Substitutions in a minibinder against a LuxR family protein

The target is a putative bacterial transcriptional regulatory protein of the LuxR family.

Target sequence: MDASRTLHIVDPDARQRAELARLALAAGRHAEVYGTVGEVADFRPEAGIAVVRDHAPWGGIRAAMAHFTDRYVGLPVLAVAPWPDTAQVVAAIRAGAIDFLPLPLTAAVLRAALVRVQPDAEAHAAAQRRLIDARRRVRALTRREREVLEWLTRGSSNKAIARMLKISPRTVEIHRANMMAKLGARHPAEAVRICLETQP

Starting binder sequence: MIERTVEKDGRERVLRIEEVSADAEASYYEATYDDVTIPARKEGNLFTFEKDGISVSSRTGDEDSRVELFAEVAERIMER

All structures and binding outcomes described here are computed predictions, not measurements.

1. Up, down, or flat: predicted binding after E72D? In the binder's helix, E72 rests against target A18, E19 and R22, forming a salt bridge with R22 while lying near the like charge of E19. Prediction: Down. The mutant cannot be placed reliably on the target, so the starting sequence remains the working design. Aspartate keeps the negative charge on a shorter side chain, probably giving up packing without relieving the repulsion.

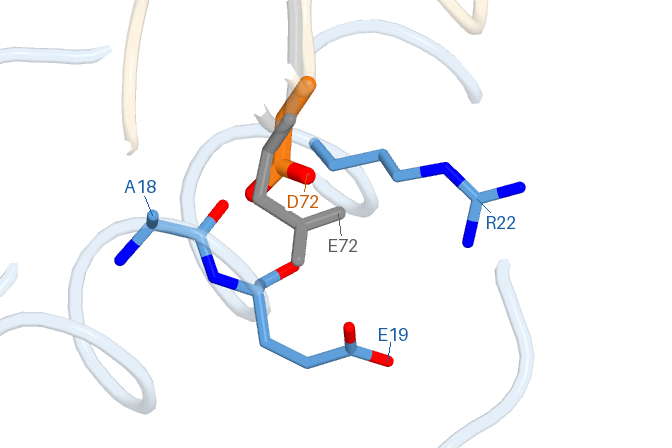
Binder E72D beside target A18, E19 and R22, with the old side chain gray, the new one orange and target residues blue. Here and below, any dashes link polar atoms that lie close in one sampled model; the discussion ignores those that don't recur across predictions.

2. Is V56Y expected to make this a weaker binder? V56, on the binder's sixth strand, packs against target A31. Prediction: Yes, weaker. No dependable model of the complex emerges. A tyrosine ring may be too bulky for a spot where binder and target strands come together.

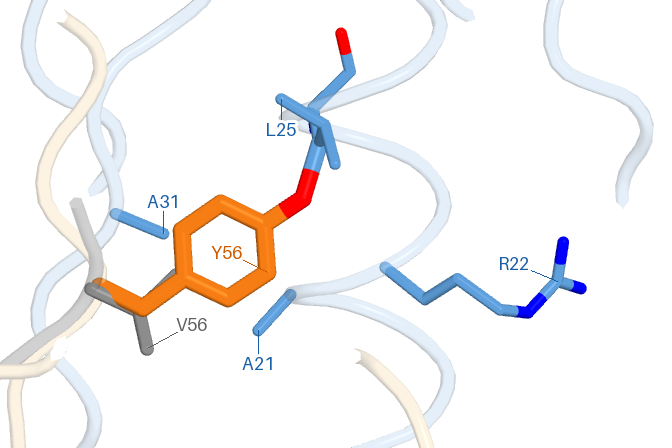
Binder V56Y with target A21, R22, L25 and A31.

3. Is the E72V mutant predicted to bind worse? It removes the binder glutamate that touches target A18 and E19 and pairs with R22. Prediction: No, better. V72 still packs against A18 and R22, although binder T60 loses its hydrogen bond to target E39, binder R76 its contact with target A26, and binder E79 its salt bridge to target R22. Nonpolar packing with no repulsion from E19 apparently outweighs these losses. E72V enters the working design.

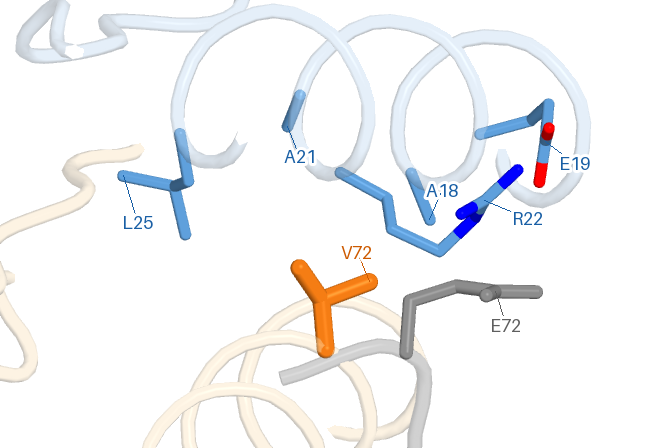
Binder E72V with target A18, E19, A21, R22 and L25.

4. Is V72Q positive, negative, or null for computed affinity? The binder's valine lies against target A18 and R22. Prediction: Negative, most likely. Q72 touches both and reaches target E19, while binder R76 shifts from target L25 to A26 and binder E79 regains its salt bridge to R22. Glutamine is also uncharged, so valine's advantage probably owes something to its compact, hydrophobic shape.

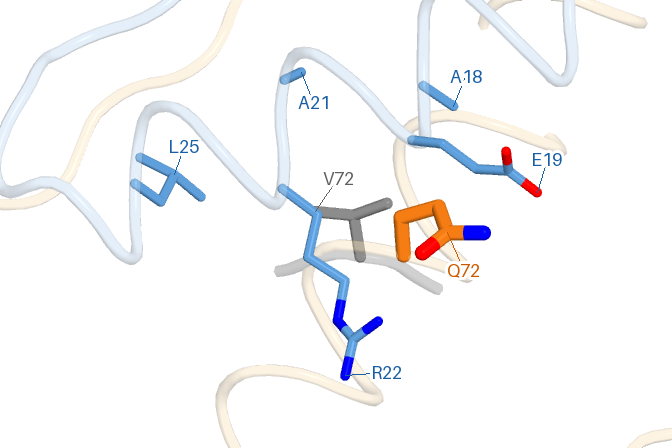
Binder V72Q with target A18, E19, A21, R22 and L25.

5. Suppose someone swaps in I54R, replacing the isoleucine of the binder's sixth strand that leans on target L25. Would that be an upgrade for modelled binding? Prediction: No, a downgrade. R54 finds no lasting partner on the target, and a restored hydrogen bond from binder T60 to target E39 does not make up the difference. The likely cost is the lost hydrophobic contact with leucine.

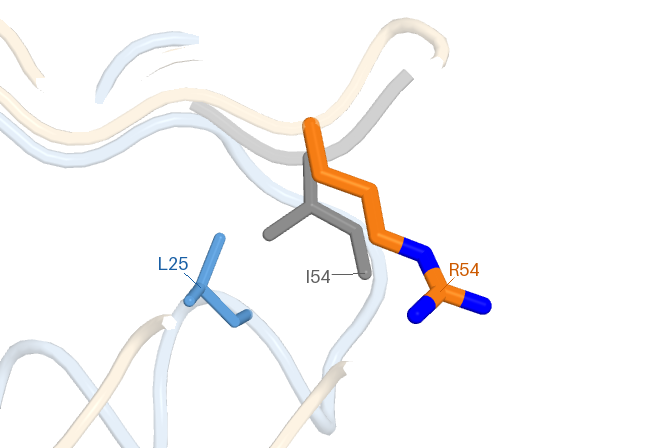
Binder I54R with target L25.

6. Does predicted binding go up, go down, or stay flat after G53A? G53 sits in a binder loop and makes no sustained contact with the target. Prediction: Flat. A53 makes none either, so the added methyl group presumably falls outside the interface. The working design keeps glycine.

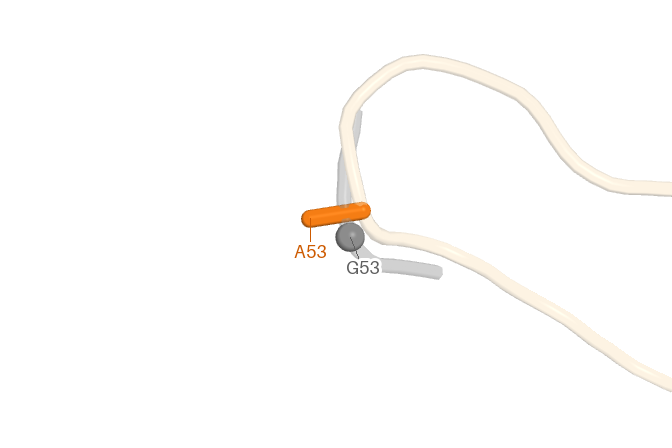
Binder G53A, with no target residue near enough to draw.

7. Is S57T/R59Q/D64G expected to weaken binding? Binder S57, on the sixth strand, forms backbone hydrogen bonds with target A31 and V33 and touches E32. Binder R59, in the following loop, bonds to the backbone of target V33, forms a salt bridge with E32 and lies against Y34 and F43. Binder D64, in the helix, only grazes target A14. Prediction: Yes, it is far weaker. The mutant has no trustworthy bound arrangement. Losing the arginine's charge and reach is a plausible cause, but the three substitutions cannot be separated here.

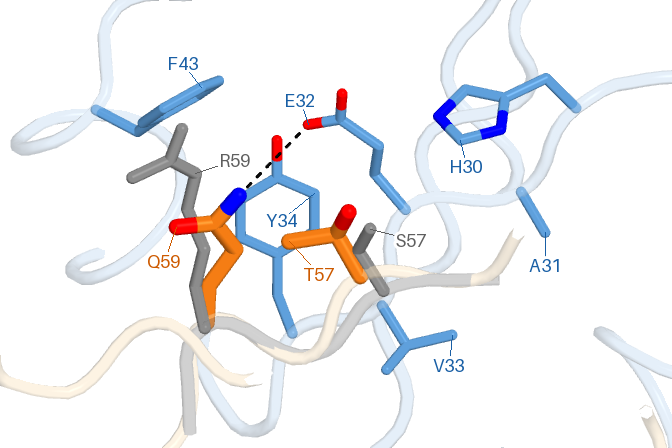
Binder S57T/R59Q with target H30, A31, E32, V33, Y34 and F43.

8. Is the S57I/S58W/R59H mutant predicted to bind worse? It replaces binder S57, which pairs with target A31 and V33, and binder R59, which contacts target E32, V33, Y34 and F43. Between them, S58 just brushes V33. Prediction: Yes, far worse. Again the binder cannot be positioned with confidence. Larger side chains may disturb the strand pairing, and histidine is a short, mostly neutral replacement for arginine, though no single substitution can be blamed.

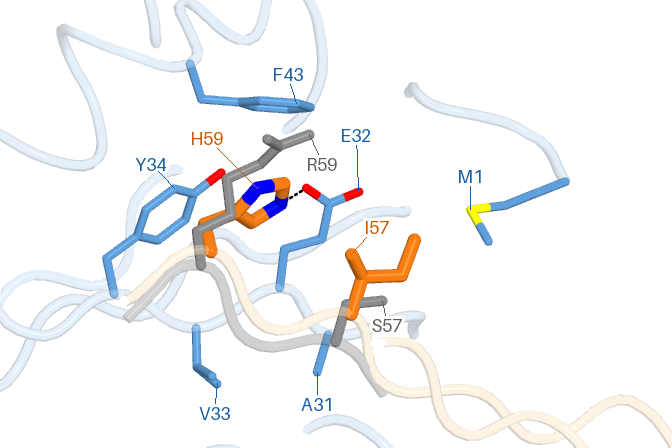
Binder S57I/R59H with target M1, A31, E32, V33, Y34 and F43.

9. How would you rate G53Q for computed affinity: positive, negative, or null? This is the binder's loop glycine again, with no regular partner on the target. Prediction: Null, most likely. Glutamine, like alanine, establishes no steady contact, suggesting that this side chain matters little to the interface. Glycine stays.

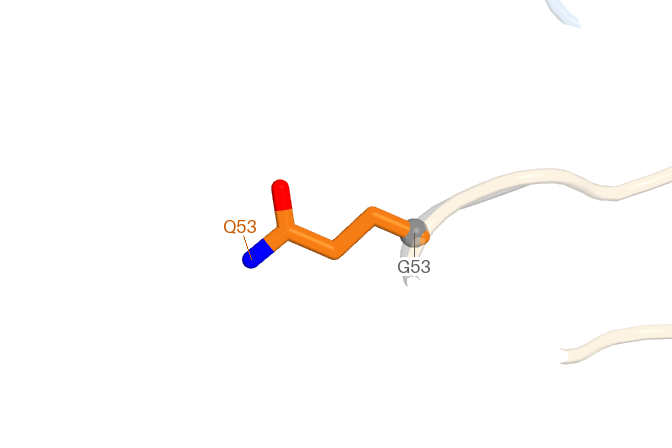
Binder G53Q, with no target residue within drawing range.

10. Would swapping in S65D be an upgrade for modelled binding? S65, near the start of the binder's helix, forms a hydrogen bond with target R17. Prediction: Yes, a large upgrade. D65 makes a salt bridge with R17, and because nothing else is substituted, the gain belongs to this position. A short carboxylate probably meets the arginine much as serine does while adding charge attraction. S65D joins E72V in the working design.

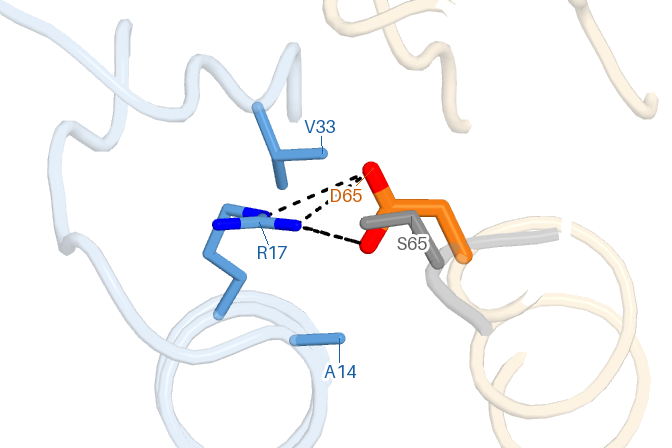
Binder S65D with target A14, R17 and V33.

11. Up, down, or flat: predicted binding after L46H/D65E/V72Q? Binder L46, on the fifth strand, makes marginal contact with target E32. Binder D65 pairs with target R17, and binder V72 now lies against target A18, R22 and L25. Prediction: Down, by a wide margin. H46 forms a hydrogen bond with E32, E65 keeps the R17 salt bridge and touches target V33, and Q72 bonds to the backbone of A18 and R22. Binder S55 gains contacts with target H30 and A31, but the losses include binder L69 against target A18 and the salt bridge from binder E75 to target R22. V72Q is unfavorable alone and probably contributes, while the effects of the other two remain unresolved. New hydrogen bonds do not guarantee better predicted binding.

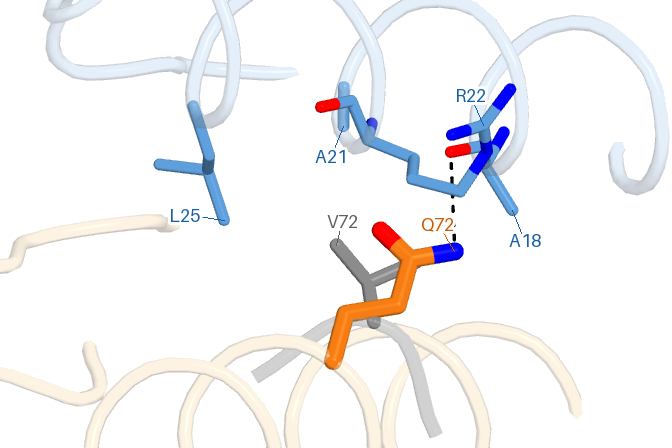
Binder V72Q with target A18, A21, R22 and L25.

12. Is V56A/F70L/A71I expected to make this a weaker binder? Binder V56 rests on target A31, while F70 and A71 in the binder's helix have no consistent target contact. Prediction: No, a stronger one. A56 only skims A31, L70 stays off the target, and I71 lightly touches target R22. Binder S55 gains a backbone hydrogen bond with A31, and binder L69 loses contact with target A18. A smaller residue at 56 may let the strands pair more closely, which would fit the V56Y result, but the helix substitutions could also be responsible. All three enter the working design.

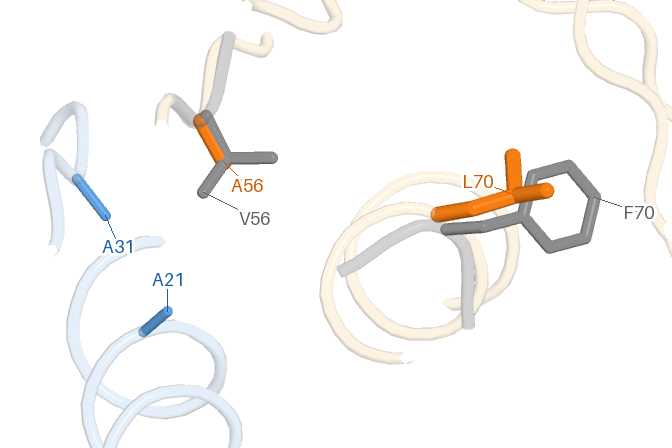
Binder V56A/F70L with target A21 and A31.

13. Is the D64W mutant predicted to bind worse? D64, early in the binder's helix, has only a glancing contact with target A14. Prediction: No, about equally. Even tryptophan does no more than graze A14, so the position probably points mostly toward solvent. The working design keeps D64.

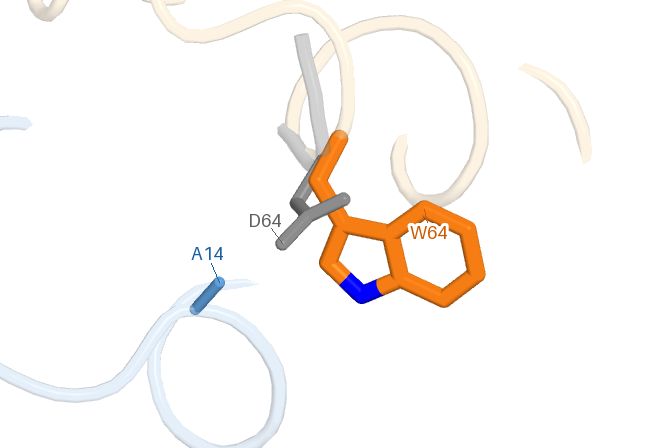
Binder D64W with target A14.

14. Does L46N rate as positive, negative, or null for computed affinity? The binder's leucine scarcely reaches target E32. Prediction: Null, most likely. N46 has no persistent target contact, and the faint one it gives up seems to be worth little. Leucine is retained.

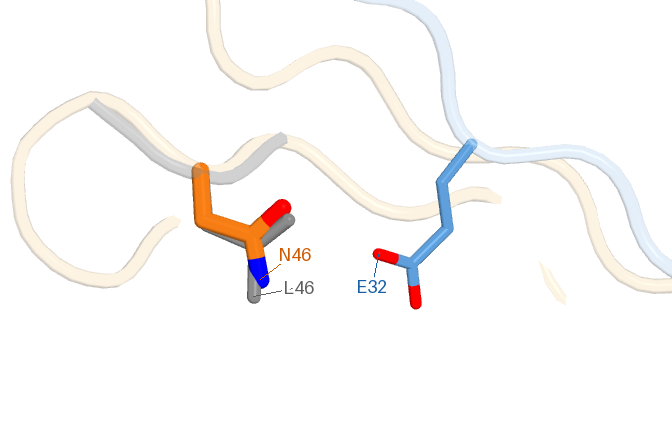
Binder L46N with target E32.

15. Suppose D65I replaces the binder aspartate that forms a salt bridge with target R17. Is that an upgrade for modelled binding? Prediction: No, a downgrade. I65 lies against R17 but cannot pair with its charge, and binder D62 also loses its salt bridge to that arginine. New hydrogen bonds from binder S55 and S57 to target H30 do not compensate. Together with S65D, this suggests that R17 is better served by a negative charge than by hydrophobic packing.

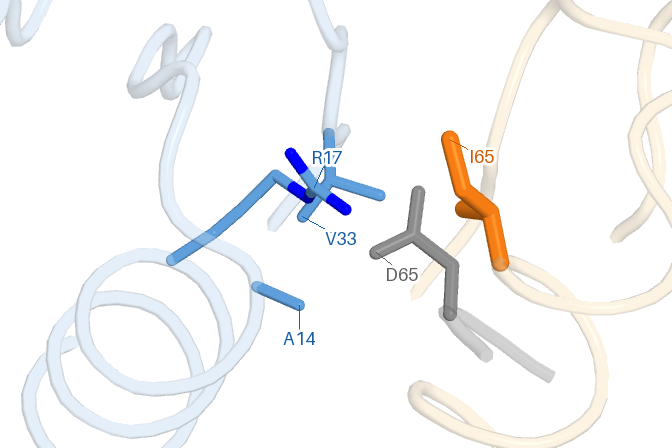
Binder D65I with target A14, R17 and V33.

16. Is predicted binding up, down, or flat after L69W? L69 extends from the binder's helix onto target V33. Prediction: Sharply down. No convincing complex is obtained. Tryptophan is tolerated at the peripheral position 64, but here its large ring probably cannot fit between the binder's helix and the target.

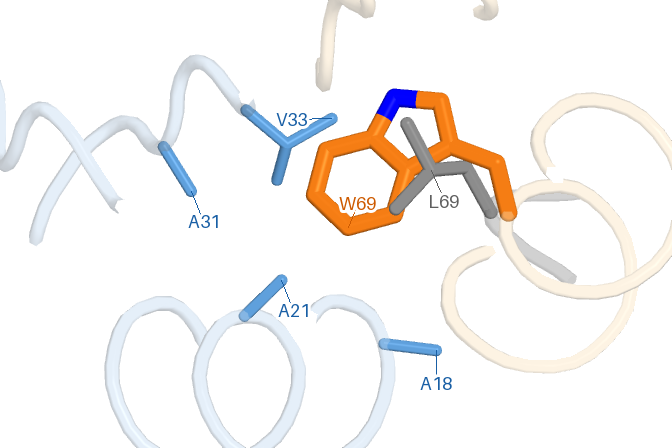
Binder L69W with target A18, A21, A31 and V33.

17. Is T60M expected to weaken the binder's hold? T60, in the loop leading to the binder's helix, sits against target Y34. Prediction: Yes, it weakens it. M60 touches target R17, Y34 and G35, and binder S55 gains a backbone hydrogen bond to target H30. These added contacts do not explain the decline. Threonine stays.

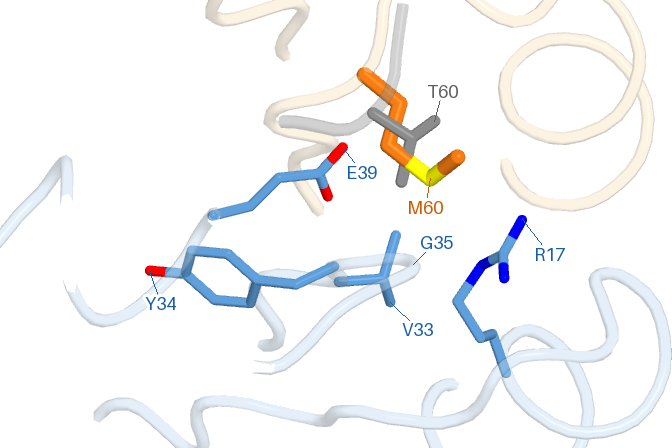
Binder T60M with target R17, V33, Y34, G35 and E39.

18. Is the S57P mutant predicted to bind worse? Binder S57 pairs backbone to backbone with target A31 and V33 and rests against E32. Prediction: Yes, worse. P57 keeps the V33 bond and touches target H30 and E32, but both it and binder S55 lose their backbone bonds to A31. Binder V72 also leaves target L25, while binder L69 regains target A18. Proline has no backbone NH to donate, which probably undoes part of the strand pairing. The working design keeps serine.

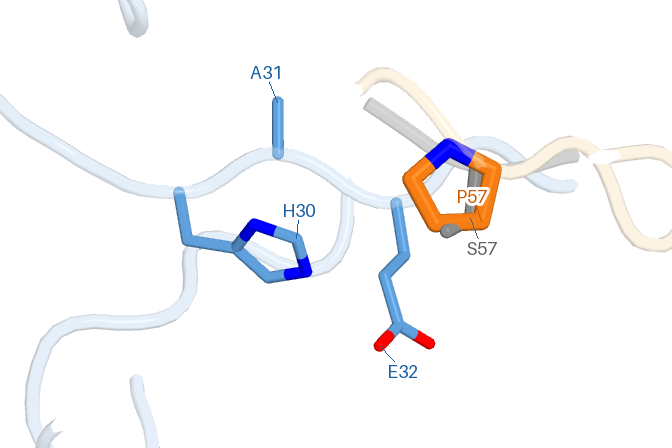
Binder S57P with target H30, A31 and E32.

The best design overall is mutant 12, which carries V56A/S65D/F70L/A71I/E72V relative to the start. It is predicted to bind far better than the starting binder, and its interface is modelled with confidence.

Final binder sequence: MIERTVEKDGRERVLRIEEVSADAEASYYEATYDDVTIPARKEGNLFTFEKDGISASSRTGDEDDRVELLIVVAERIMER

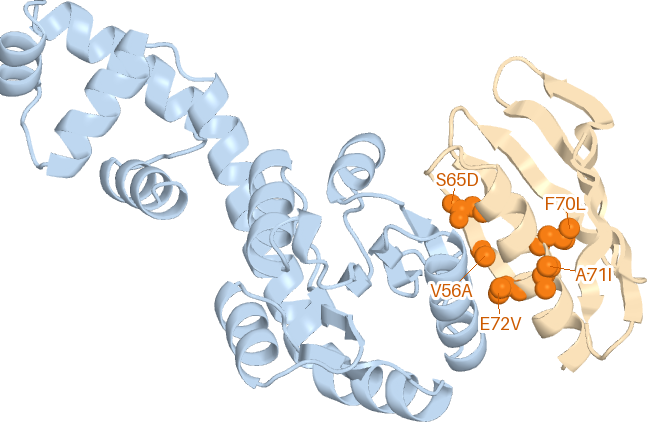
The whole final complex, with the target pale blue, the binder pale orange and side chains that differ from the start as orange spheres.

What, then, does this target want from a binder? The predictions favor a strand and adjoining loop that pair with the target's backbone, through binder S55, S57 and R59 against target A31 and V33. They favor a small side chain at binder position 56, a hydrophobic one at 54 against target L25, and threonine over methionine at 60. Binder R59 appears worth keeping for its contacts with target E32, Y34 and F43, although it is never substituted alone.

Along the binder's helix, the predictions favor leucine at 69 against target V33 and a compact nonpolar residue at 72 against target A18, R22 and L25. Around these, acidic binder residues meet the target's arginines: D62 and D65 with R17, E68 with R15, and E75 with R22. Of those, aspartate at 65 has the most direct support.

The substitutions tried singly at binder positions 46, 53 and 64 make little predicted difference. The predictions argue against large aromatic rings at 56 and 69, proline at 57, arginine at 54, a hydrophobic residue at 65, and acidic or polar side chains at 72.